# A nanobody against a LytTR family transcriptional regulator

The target was a LytTR family transcriptional regulator from Butyrivibrio sp., possibly a single domain of it.

Target sequence: MITFPFVGGERGIEPENIIYVQTDRRLNVFHVSEGEKEVQYRLYKKLDEIEGTLLPYGFVRCHRSYLINLRYVAKVSNYLLTLKTGEAFTIPRARYKWVKEQYVSWKNVDDTHSVLSGEWSGFE

Starting nanobody, numbered sequentially rather than by an antibody scheme: QVQLVESGGGPVEAGGSLRLSCAASGRTFSIYYMAWFRQAPGKEREFLSVLDWDDDTPSIADSVKGRFTMSRDPAKITVYLQMNGLKPEDTAVYYCAANTSSPFGVVNSPKSYDDWGQGTQVTVSS

Modelled complex:
Amino acid sequence: MITFPFVGGERGIEPENIIYVQTDRRLNVFHVSEGEKEVQYRLYKKLDEIEGTLLPYGFVRCHRSYLINLRYVAKVSNYLLTLKTGEAFTIPRARYKWVKEQYVSWKNVDDTHSVLSGEWSGFE
Amino acid sequence: QVQLVESGGGPVEAGGSLRLSCAASGRTFSIYYMAWFRQAPGKEREFLSVLDWDDDTPSIADSVKGRFTMSRDPAKITVYLQMNGLKPEDTAVYYCAANTSSPFGVVNSPKSYDDWGQGTQVTVSS
């Protein structure tokens, strides 16, 4: 559980429930899985500071404006990152190889400890 | 507001190739990314490809990877969809779309796009 000073009140969130963080300037929108719904929370902070807090929990900065939780990624292929829910995001050319390496590394660790790991099919 | 005009569609034999063009006009300085979608009769619009205007690297959907490629002309506000190895299931109206609202977001949802062309028909005969 990590406590964030969200707009509207401080709240503790389990990092595993944070799907991704999207920034618009200094306003960060946390997309959080809560039960059967996705809920949004807002936080004014530099994304670099949020990144530092979330990196130990399997997040990747695939774009200057996104932090993505690798737990929710289904595929990294063709300069796209696709979530298990089907949503897709572009990965800049300069970051693509590095993001793909982070995803492969995450999958290898996850595969050794999880029966929920899918086939490796998004590598190109 | 951006106006988009697709061209280059038409009938083609299976295994053939087509190159679609989408010319943008109006407030083109506000474009963050452009995409190609297609819609077969009775189906939802299917995401095919997107190009981020800052990065100039196109992304392509798995369903058409290896057959379709997206590019743009750096001197014009025009994007292209090169379609090779066409199959009857590629028969659809092909749409160009532009996002002018935000430099980032979910790129494979039609809801992320503010401006759409009227579409160009591609018909692939067996």

Every structure and binding outcome described here is a computer prediction, not a measurement.

## CDR2 and CDR3 along the target's strands

In round 1, S59->E sharply lowered the predicted affinity. The binder's S59, in CDR2, had hydrogen-bonded to the backbone of the target's Y79 and rested against Y79 and L80. The variant could not be placed on the target with confidence. Glutamate is longer than serine and carries a charge that is costly to bury, so it may have been a poor fit beside these largely nonpolar side chains. The starting design remained the best design so far.

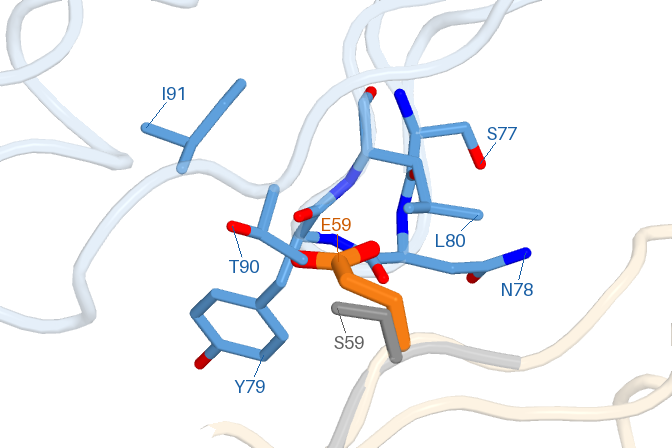
S59->E near target N78, Y79, L80 and T90, with the variant laid onto the earlier pose; in the close-ups, the old side chain is gray, the new one orange and target residues blue. The close-ups each come from a single predicted structure, whose polar contacts are dashed; the text counts only contacts that most of the models share.

As for V106->L in round 2, the binder was predicted to end up binding far worse. Its V106, in CDR3, had packed against E87 and F89 on a target strand, and no reliable pose emerged with leucine. Both side chains are hydrophobic, but valine branches close to the backbone and favors an extended chain, while leucine reaches farther. Shape therefore seemed to matter here, and valine stayed.

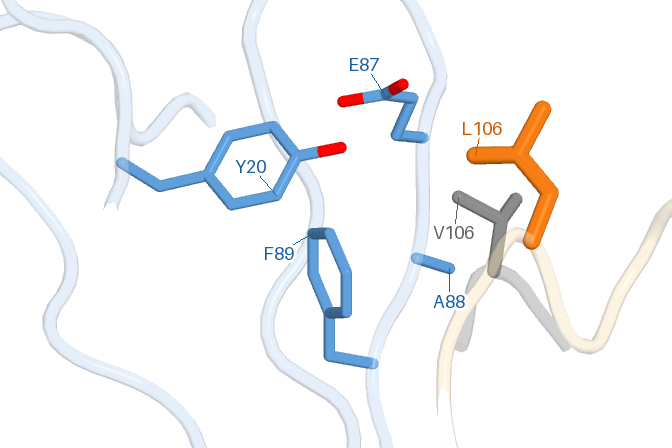
V106->L beside target Y20, E87, A88 and F89.

The F104->H/N108->H variant of round 3 bound much more weakly in the model. In CDR3, F104 had lain across the target's Q22, T23, D24, S65 and Y66. The binder's N108 had hydrogen-bonded to the backbone of target G86 and A88 and packed against E87 and A88. The variant's binding mode was uncertain. A histidine ring might not reproduce the hydrogen bonds of an asparagine amide, but the loss could not be assigned to either substitution, and both were discarded.

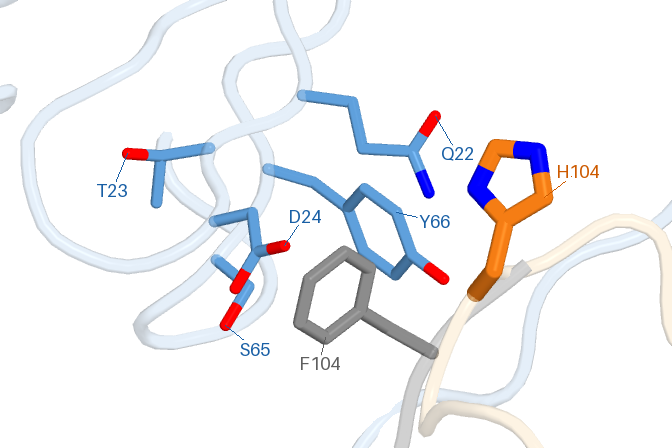
F104->H near target Q22, T23, D24, S65 and Y66, with the variant laid onto the earlier pose.

Round 4 tried V107->L, which greatly reduced the computed affinity. The binder's V107 had formed a backbone-to-backbone hydrogen bond with target A88, as neighboring strands do in a sheet, while its side chain packed against A88 and T90. With leucine, the model found no convincing complex. Leucine has the same backbone groups to offer, so the likelier cause was a side chain that fitted less well or gave less support to the strand pairing. Valine was kept.

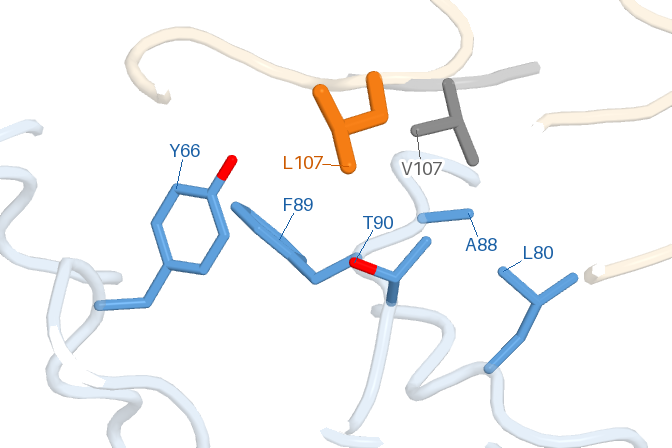
V107->L among target Y66, L80, A88, F89 and T90.

With T57->N/V107->A in round 5, the binder again ended up with far worse predicted binding. In CDR2, T57 had packed against the target's Y79 and R93 and hydrogen-bonded to R93, while V107 had held CDR3 against target A88 and T90. No dependable pose remained. Each substitution removed a side chain that branches next to the backbone, and alanine also offered less surface for packing. Either could have been responsible, and neither was carried forward.

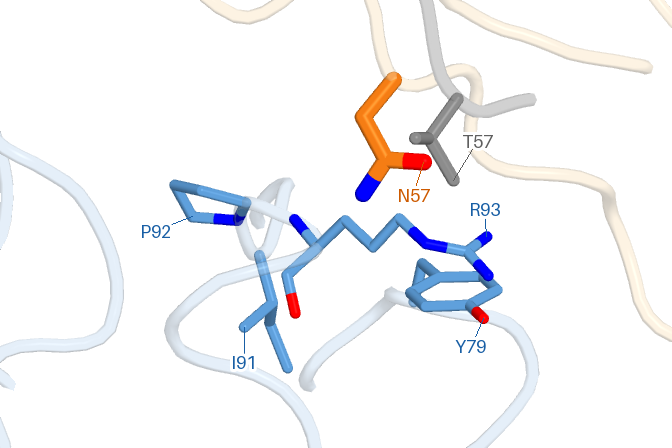
T57->N near target Y79, I91, P92 and R93.

## Around the target's Y66, P92 and T90

The G105->N variant of round 6 was predicted to bind about as well as the starting design. The binder's G105, in CDR3, had hydrogen-bonded through its backbone to target Y66, and asparagine kept that bond. Nearby, the backbone of binder F104 gained a hydrogen bond to target Q22, and binder V107 picked up packing against target F89. These additions brought no clear benefit, so glycine stayed, although the position evidently had room for a side chain.

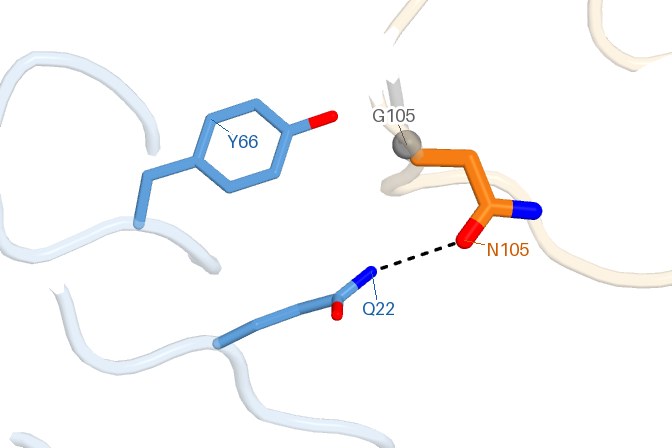
G105->N beside target Q22 and Y66.

In round 7, F104->V left the predicted affinity essentially unchanged. Valine still packed against the target's S65 and Y66 but no longer reached Q22, T23 or D24. That so much contact could go at no clear cost suggested that the aromatic ring contributed little overall, perhaps because the surface it covered was mostly polar. The starting design was still the best design so far.

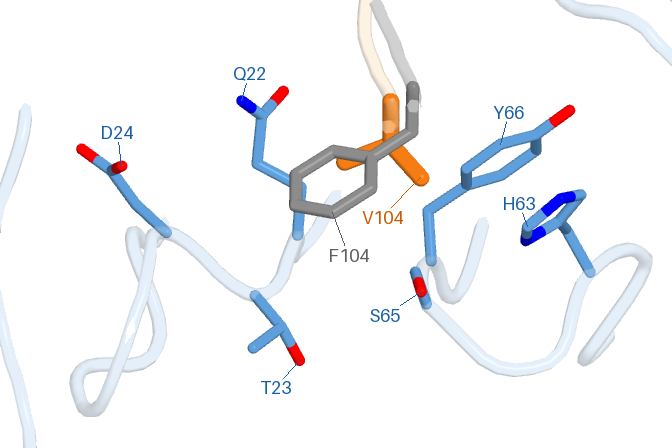
F104->V near target Q22, T23, D24, S65 and Y66.

As for D55->Q in round 8, modelled binding came out about the same as before. The binder's D55, in CDR2, had packed against target P92 and hydrogen-bonded to the backbone of R93. Glutamine kept the packing but gave up the hydrogen bond and the negative charge. Neither appeared essential, but the substitution offered no advantage and was not adopted.

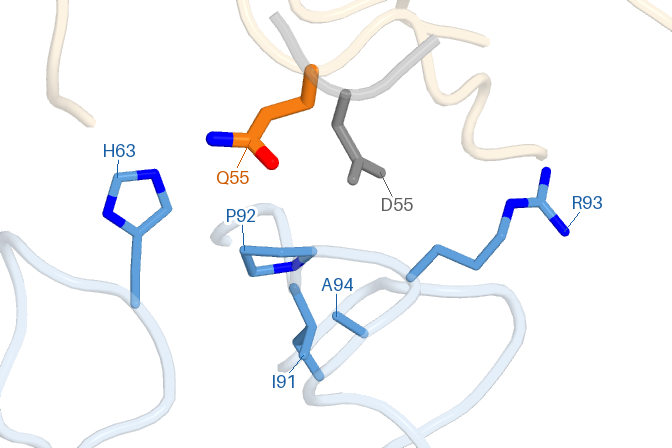
D55->Q near target H63, P92, R93 and A94.

The V107->S variant of round 9 was expected to bind far worse. Valine's packing against target A88 and T90 and its backbone pairing with A88 gave way to an uncertain pose. Serine is small, polar and less inclined to form a strand. Since the larger leucine had also fared badly, the position seemed to need valine's particular size and branching, and valine was retained.

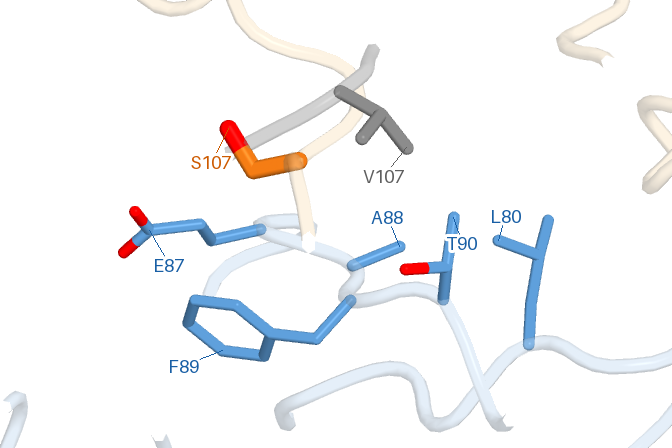
V107->S beside target L80, A88, F89 and T90.

Round 10 combined D55->S/S59->I, and the predicted affinity fell steeply. The binder's D55 had contacted target P92 and R93, and its S59 had sat against target Y79 and L80, but the variant had no trustworthy pose. Position 55 had tolerated glutamine, whereas position 59 had not tolerated glutamate. That made crowding by isoleucine a reasonable suspicion, though the paired change could not establish it. Both substitutions were dropped.

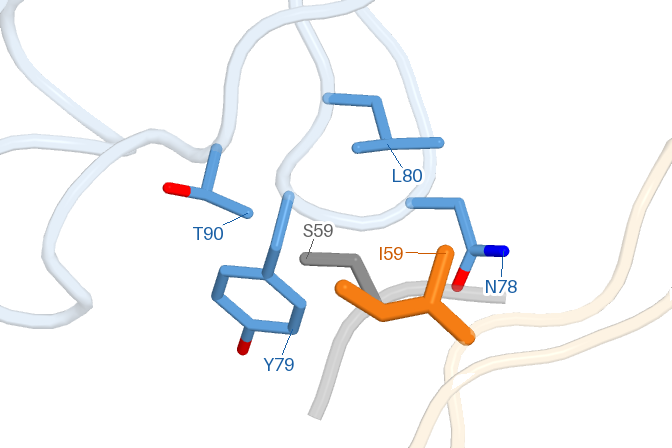
S59->I near target N78, Y79, L80 and T90.

## The target's Q22 strand and the surface facing CDR2

With F104->N in round 11, the binder ended up binding better in the prediction. The ring's packing across target Q22, T23, D24, S65 and Y66 disappeared, and N104 instead made a backbone hydrogen bond to Q22. That bond alone did not explain the gain, since it had also appeared in round 6 without benefit. A small polar side chain may simply have suited this polar patch better than phenylalanine or valine did. This variant became the best design so far.

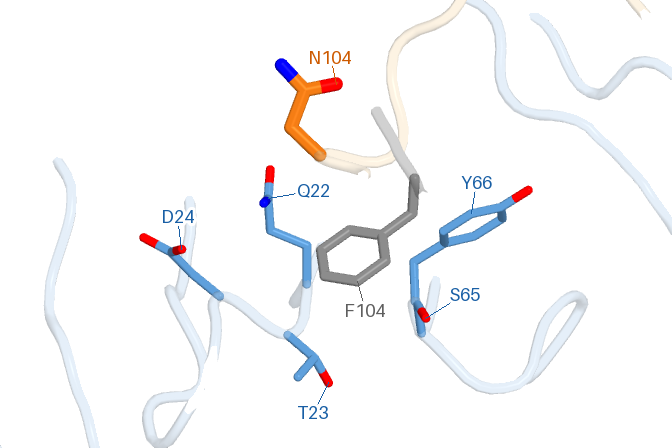
F104->N near target Q22, T23, D24, S65 and Y66.

The T57->E variant of round 12, built on the N104 design, was predicted to bind worse. In that design, binder T57 packed against target Y79 and R93 but no longer hydrogen-bonded to R93. Glutamate kept the packing and added a salt bridge to R93, so the contacts did not account for the decline. An exposed salt bridge may fail to repay the cost of shedding water and immobilizing long side chains. Threonine stayed.

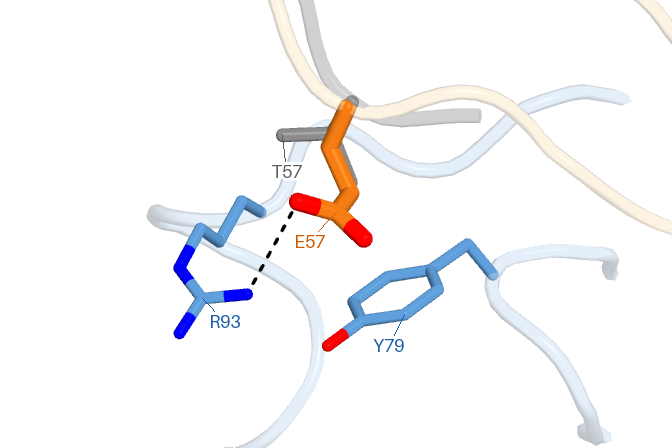
T57->E beside target Y79 and R93.

In round 13, D52->V/N108->F caused a large drop in computed affinity. In the best design so far, D52 of CDR2 hydrogen-bonded to target H63, and N108 of CDR3 to the backbone of target G86 and A88. The model could not settle on a pose for the variant. Neither new side chain can form such hydrogen bonds, which offered a plausible explanation without showing which loss mattered more. The pair was discarded.

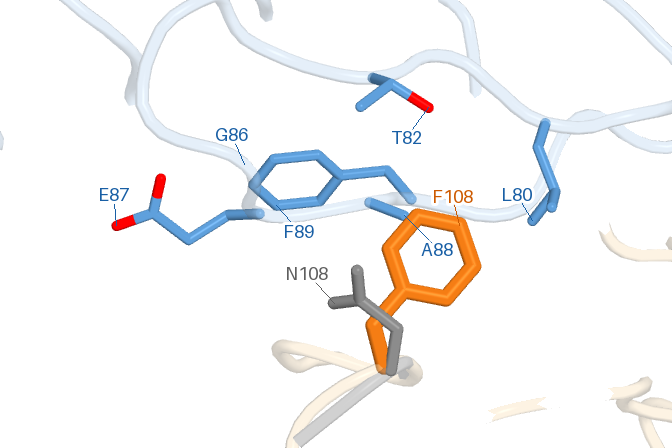
N108->F near target L80, G86, E87, A88 and F89, with the variant laid onto the earlier pose.

As for S59->G/G105->A in round 14, predicted binding improved. Glycine gave up serine's hydrogen bond and packing, and only grazed the target's N78, Y79 and L80. The binder's G105 had by now been in only slight contact with target Y66, A88, F89 and T90, and alanine restored the backbone hydrogen bond to Y66. Binder N104 also gained a hydrogen bond to the backbone of target T23, a bond from its own backbone to Y66, and packing against Y66.

Glycine may have let CDR2 settle more comfortably, and alanine may have steadied CDR3, but their contributions were not separated. Both joined N104 in the new best design so far.

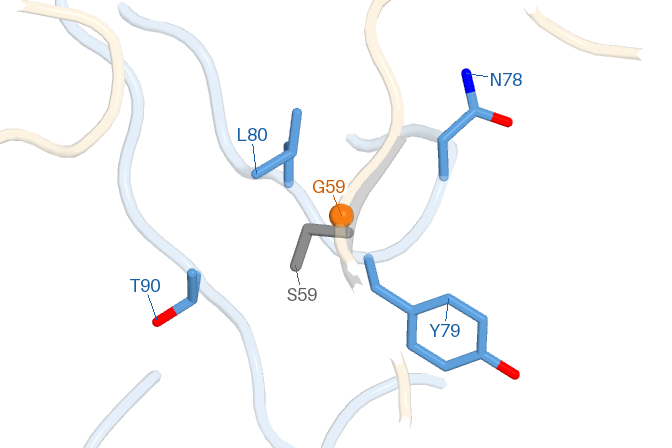
S59->G beside target N78, Y79, L80 and T90.

The P103->G variant of round 15 bound the target better still in the model. The binder's P103, in CDR3, had only brushed target H63, R64, S65 and Y66, whereas G103 made a backbone hydrogen bond to Q22. Binder N104 lost its hydrogen bonds to target Q22, T23 and Y66. In exchange, binder S102 hydrogen-bonded to target D24, binder A105 packed against target Q22, and binder V50 packed against target T90.

Proline restricts the backbone and lacks an amide hydrogen, so removing it probably freed the loop to lie differently along the target's strand. G103 was carried forward into the best design so far.

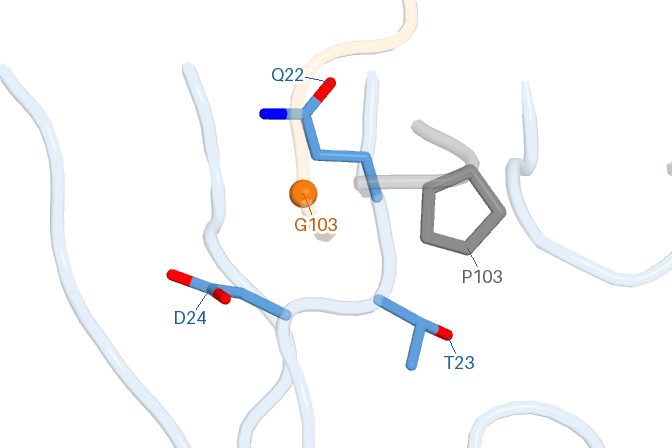
P103->G near target Q22, T23 and D24, with the old binder laid onto the new pose.

Round 16 introduced T57->V/G59->I, which lowered the predicted affinity by a wide margin. V57 kept threonine's packing against target R93 but lost Y79. I59 pressed against target Y79, L80 and T90, where glycine had made little contact. Elsewhere, the binder lost the packing of framework F47 on target L80, the packing of V50 on target T90, and the hydrogen bond from D52 to target H63.

This pattern suggested that isoleucine acted as a wedge, making its own contacts at the expense of others, though valine could have shared the blame. Neither substitution was kept.

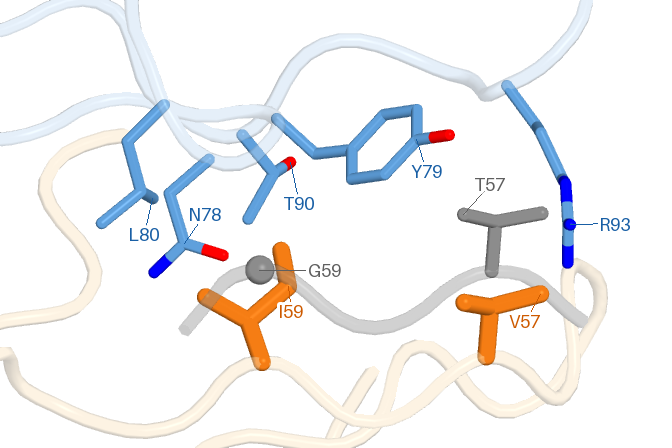
T57->V/G59->I near target N78, Y79, L80, T90 and R93.

With D52->N in round 17, the binder was predicted to bind about as well as before. Aspartate had hydrogen-bonded to target H63, while asparagine hydrogen-bonded to and packed against target T90 instead. Binder V107 also lost its packing against target F89. A neutral polar group of similar size apparently could find another partner, so the charge seemed dispensable. With no clear gain, D52 stayed.

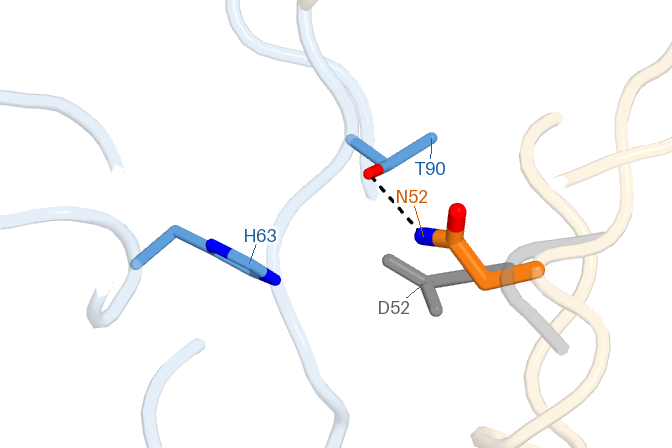
D52->N near target H63 and T90.

The G103->L variant of round 18 likewise showed little change in modelled binding. Leucine preserved the backbone hydrogen bond to target Q22 and added packing against target D24, as did the neighboring binder S102. Since two such different residues performed alike, the gain in round 15 had probably come from removing proline rather than from a special property of glycine. G103 was retained.

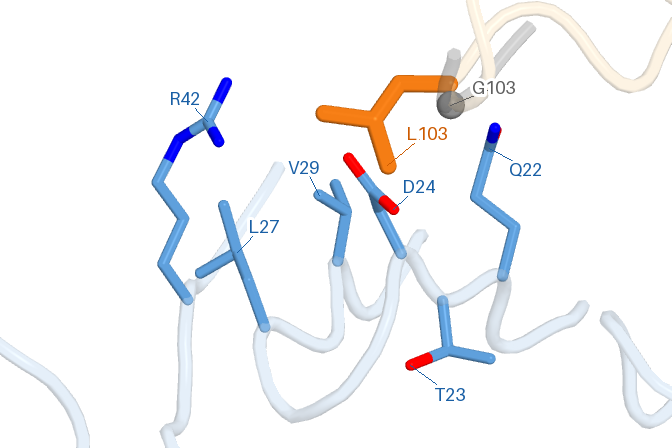
G103->L near target Q22, T23, D24, L27, V29 and R42.

## The whole interface

The best design overall came from round 15 and carried S59->G/P103->G/F104->N/G105->A. It was predicted to bind far better than the starting nanobody, with a confidently modelled interface.

Final sequence: QVQLVESGGGPVEAGGSLRLSCAASGRTFSIYYMAWFRQAPGKEREFLSVLDWDDDTPGIADSVKGRFTMSRDPAKITVYLQMNGLKPEDTAVYYCAANTSSGNAVVNSPKSYDDWGQGTQVTVSS

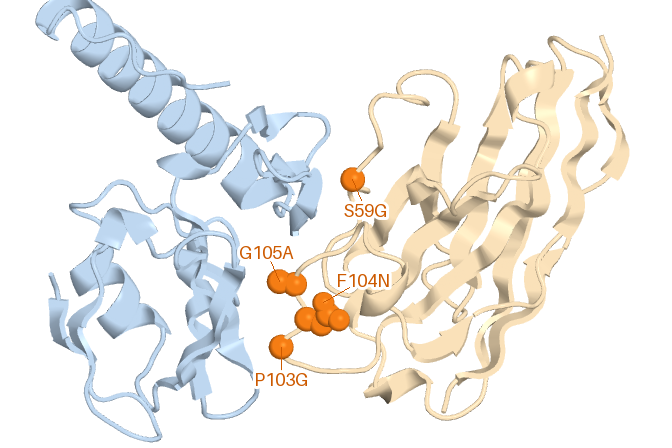
The final complex, with the target pale blue, the binder pale orange and the side chains that differ from the start shown as orange spheres.

The predictions favored a CDR3 that paired with the target's G86 to T90 strand through binder V106, V107 and N108. Positions 106 and 107 preferred valine: leucine at either, or serine at 107, was heavily penalized. Asparagine at 108 hydrogen-bonded to the target backbone, and ring replacements fared badly, though they were tested only alongside other substitutions.

Near the target's Q22, D24 and Y66, the predictions favored backbone hydrogen bonds over aromatic bulk. That meant avoiding proline at binder position 103 and using the small, polar asparagine at 104. Alanine at 105 packed against target Q22, Y66 and F89, although its benefit was seen only together with glycine at 59.

In CDR2, the predictions favored keeping position 59 small, as every variant with glutamate or isoleucine there did far worse. Threonine at 57 was preferred to glutamate, despite the salt bridge glutamate could make. Positions 52 and 55 accepted a neutral amide in place of aspartate.

The final model also relied on contacts that were never varied: binder D54 formed a salt bridge with target R64, binder V50 packed against target T90, and framework residues F47, I60, D62 and K65 met the target's K75, N78 and L80. Overall, the predictions favored preserving this close fit with compact side chains, and avoiding added bulk at binder positions 59, 106 and 107.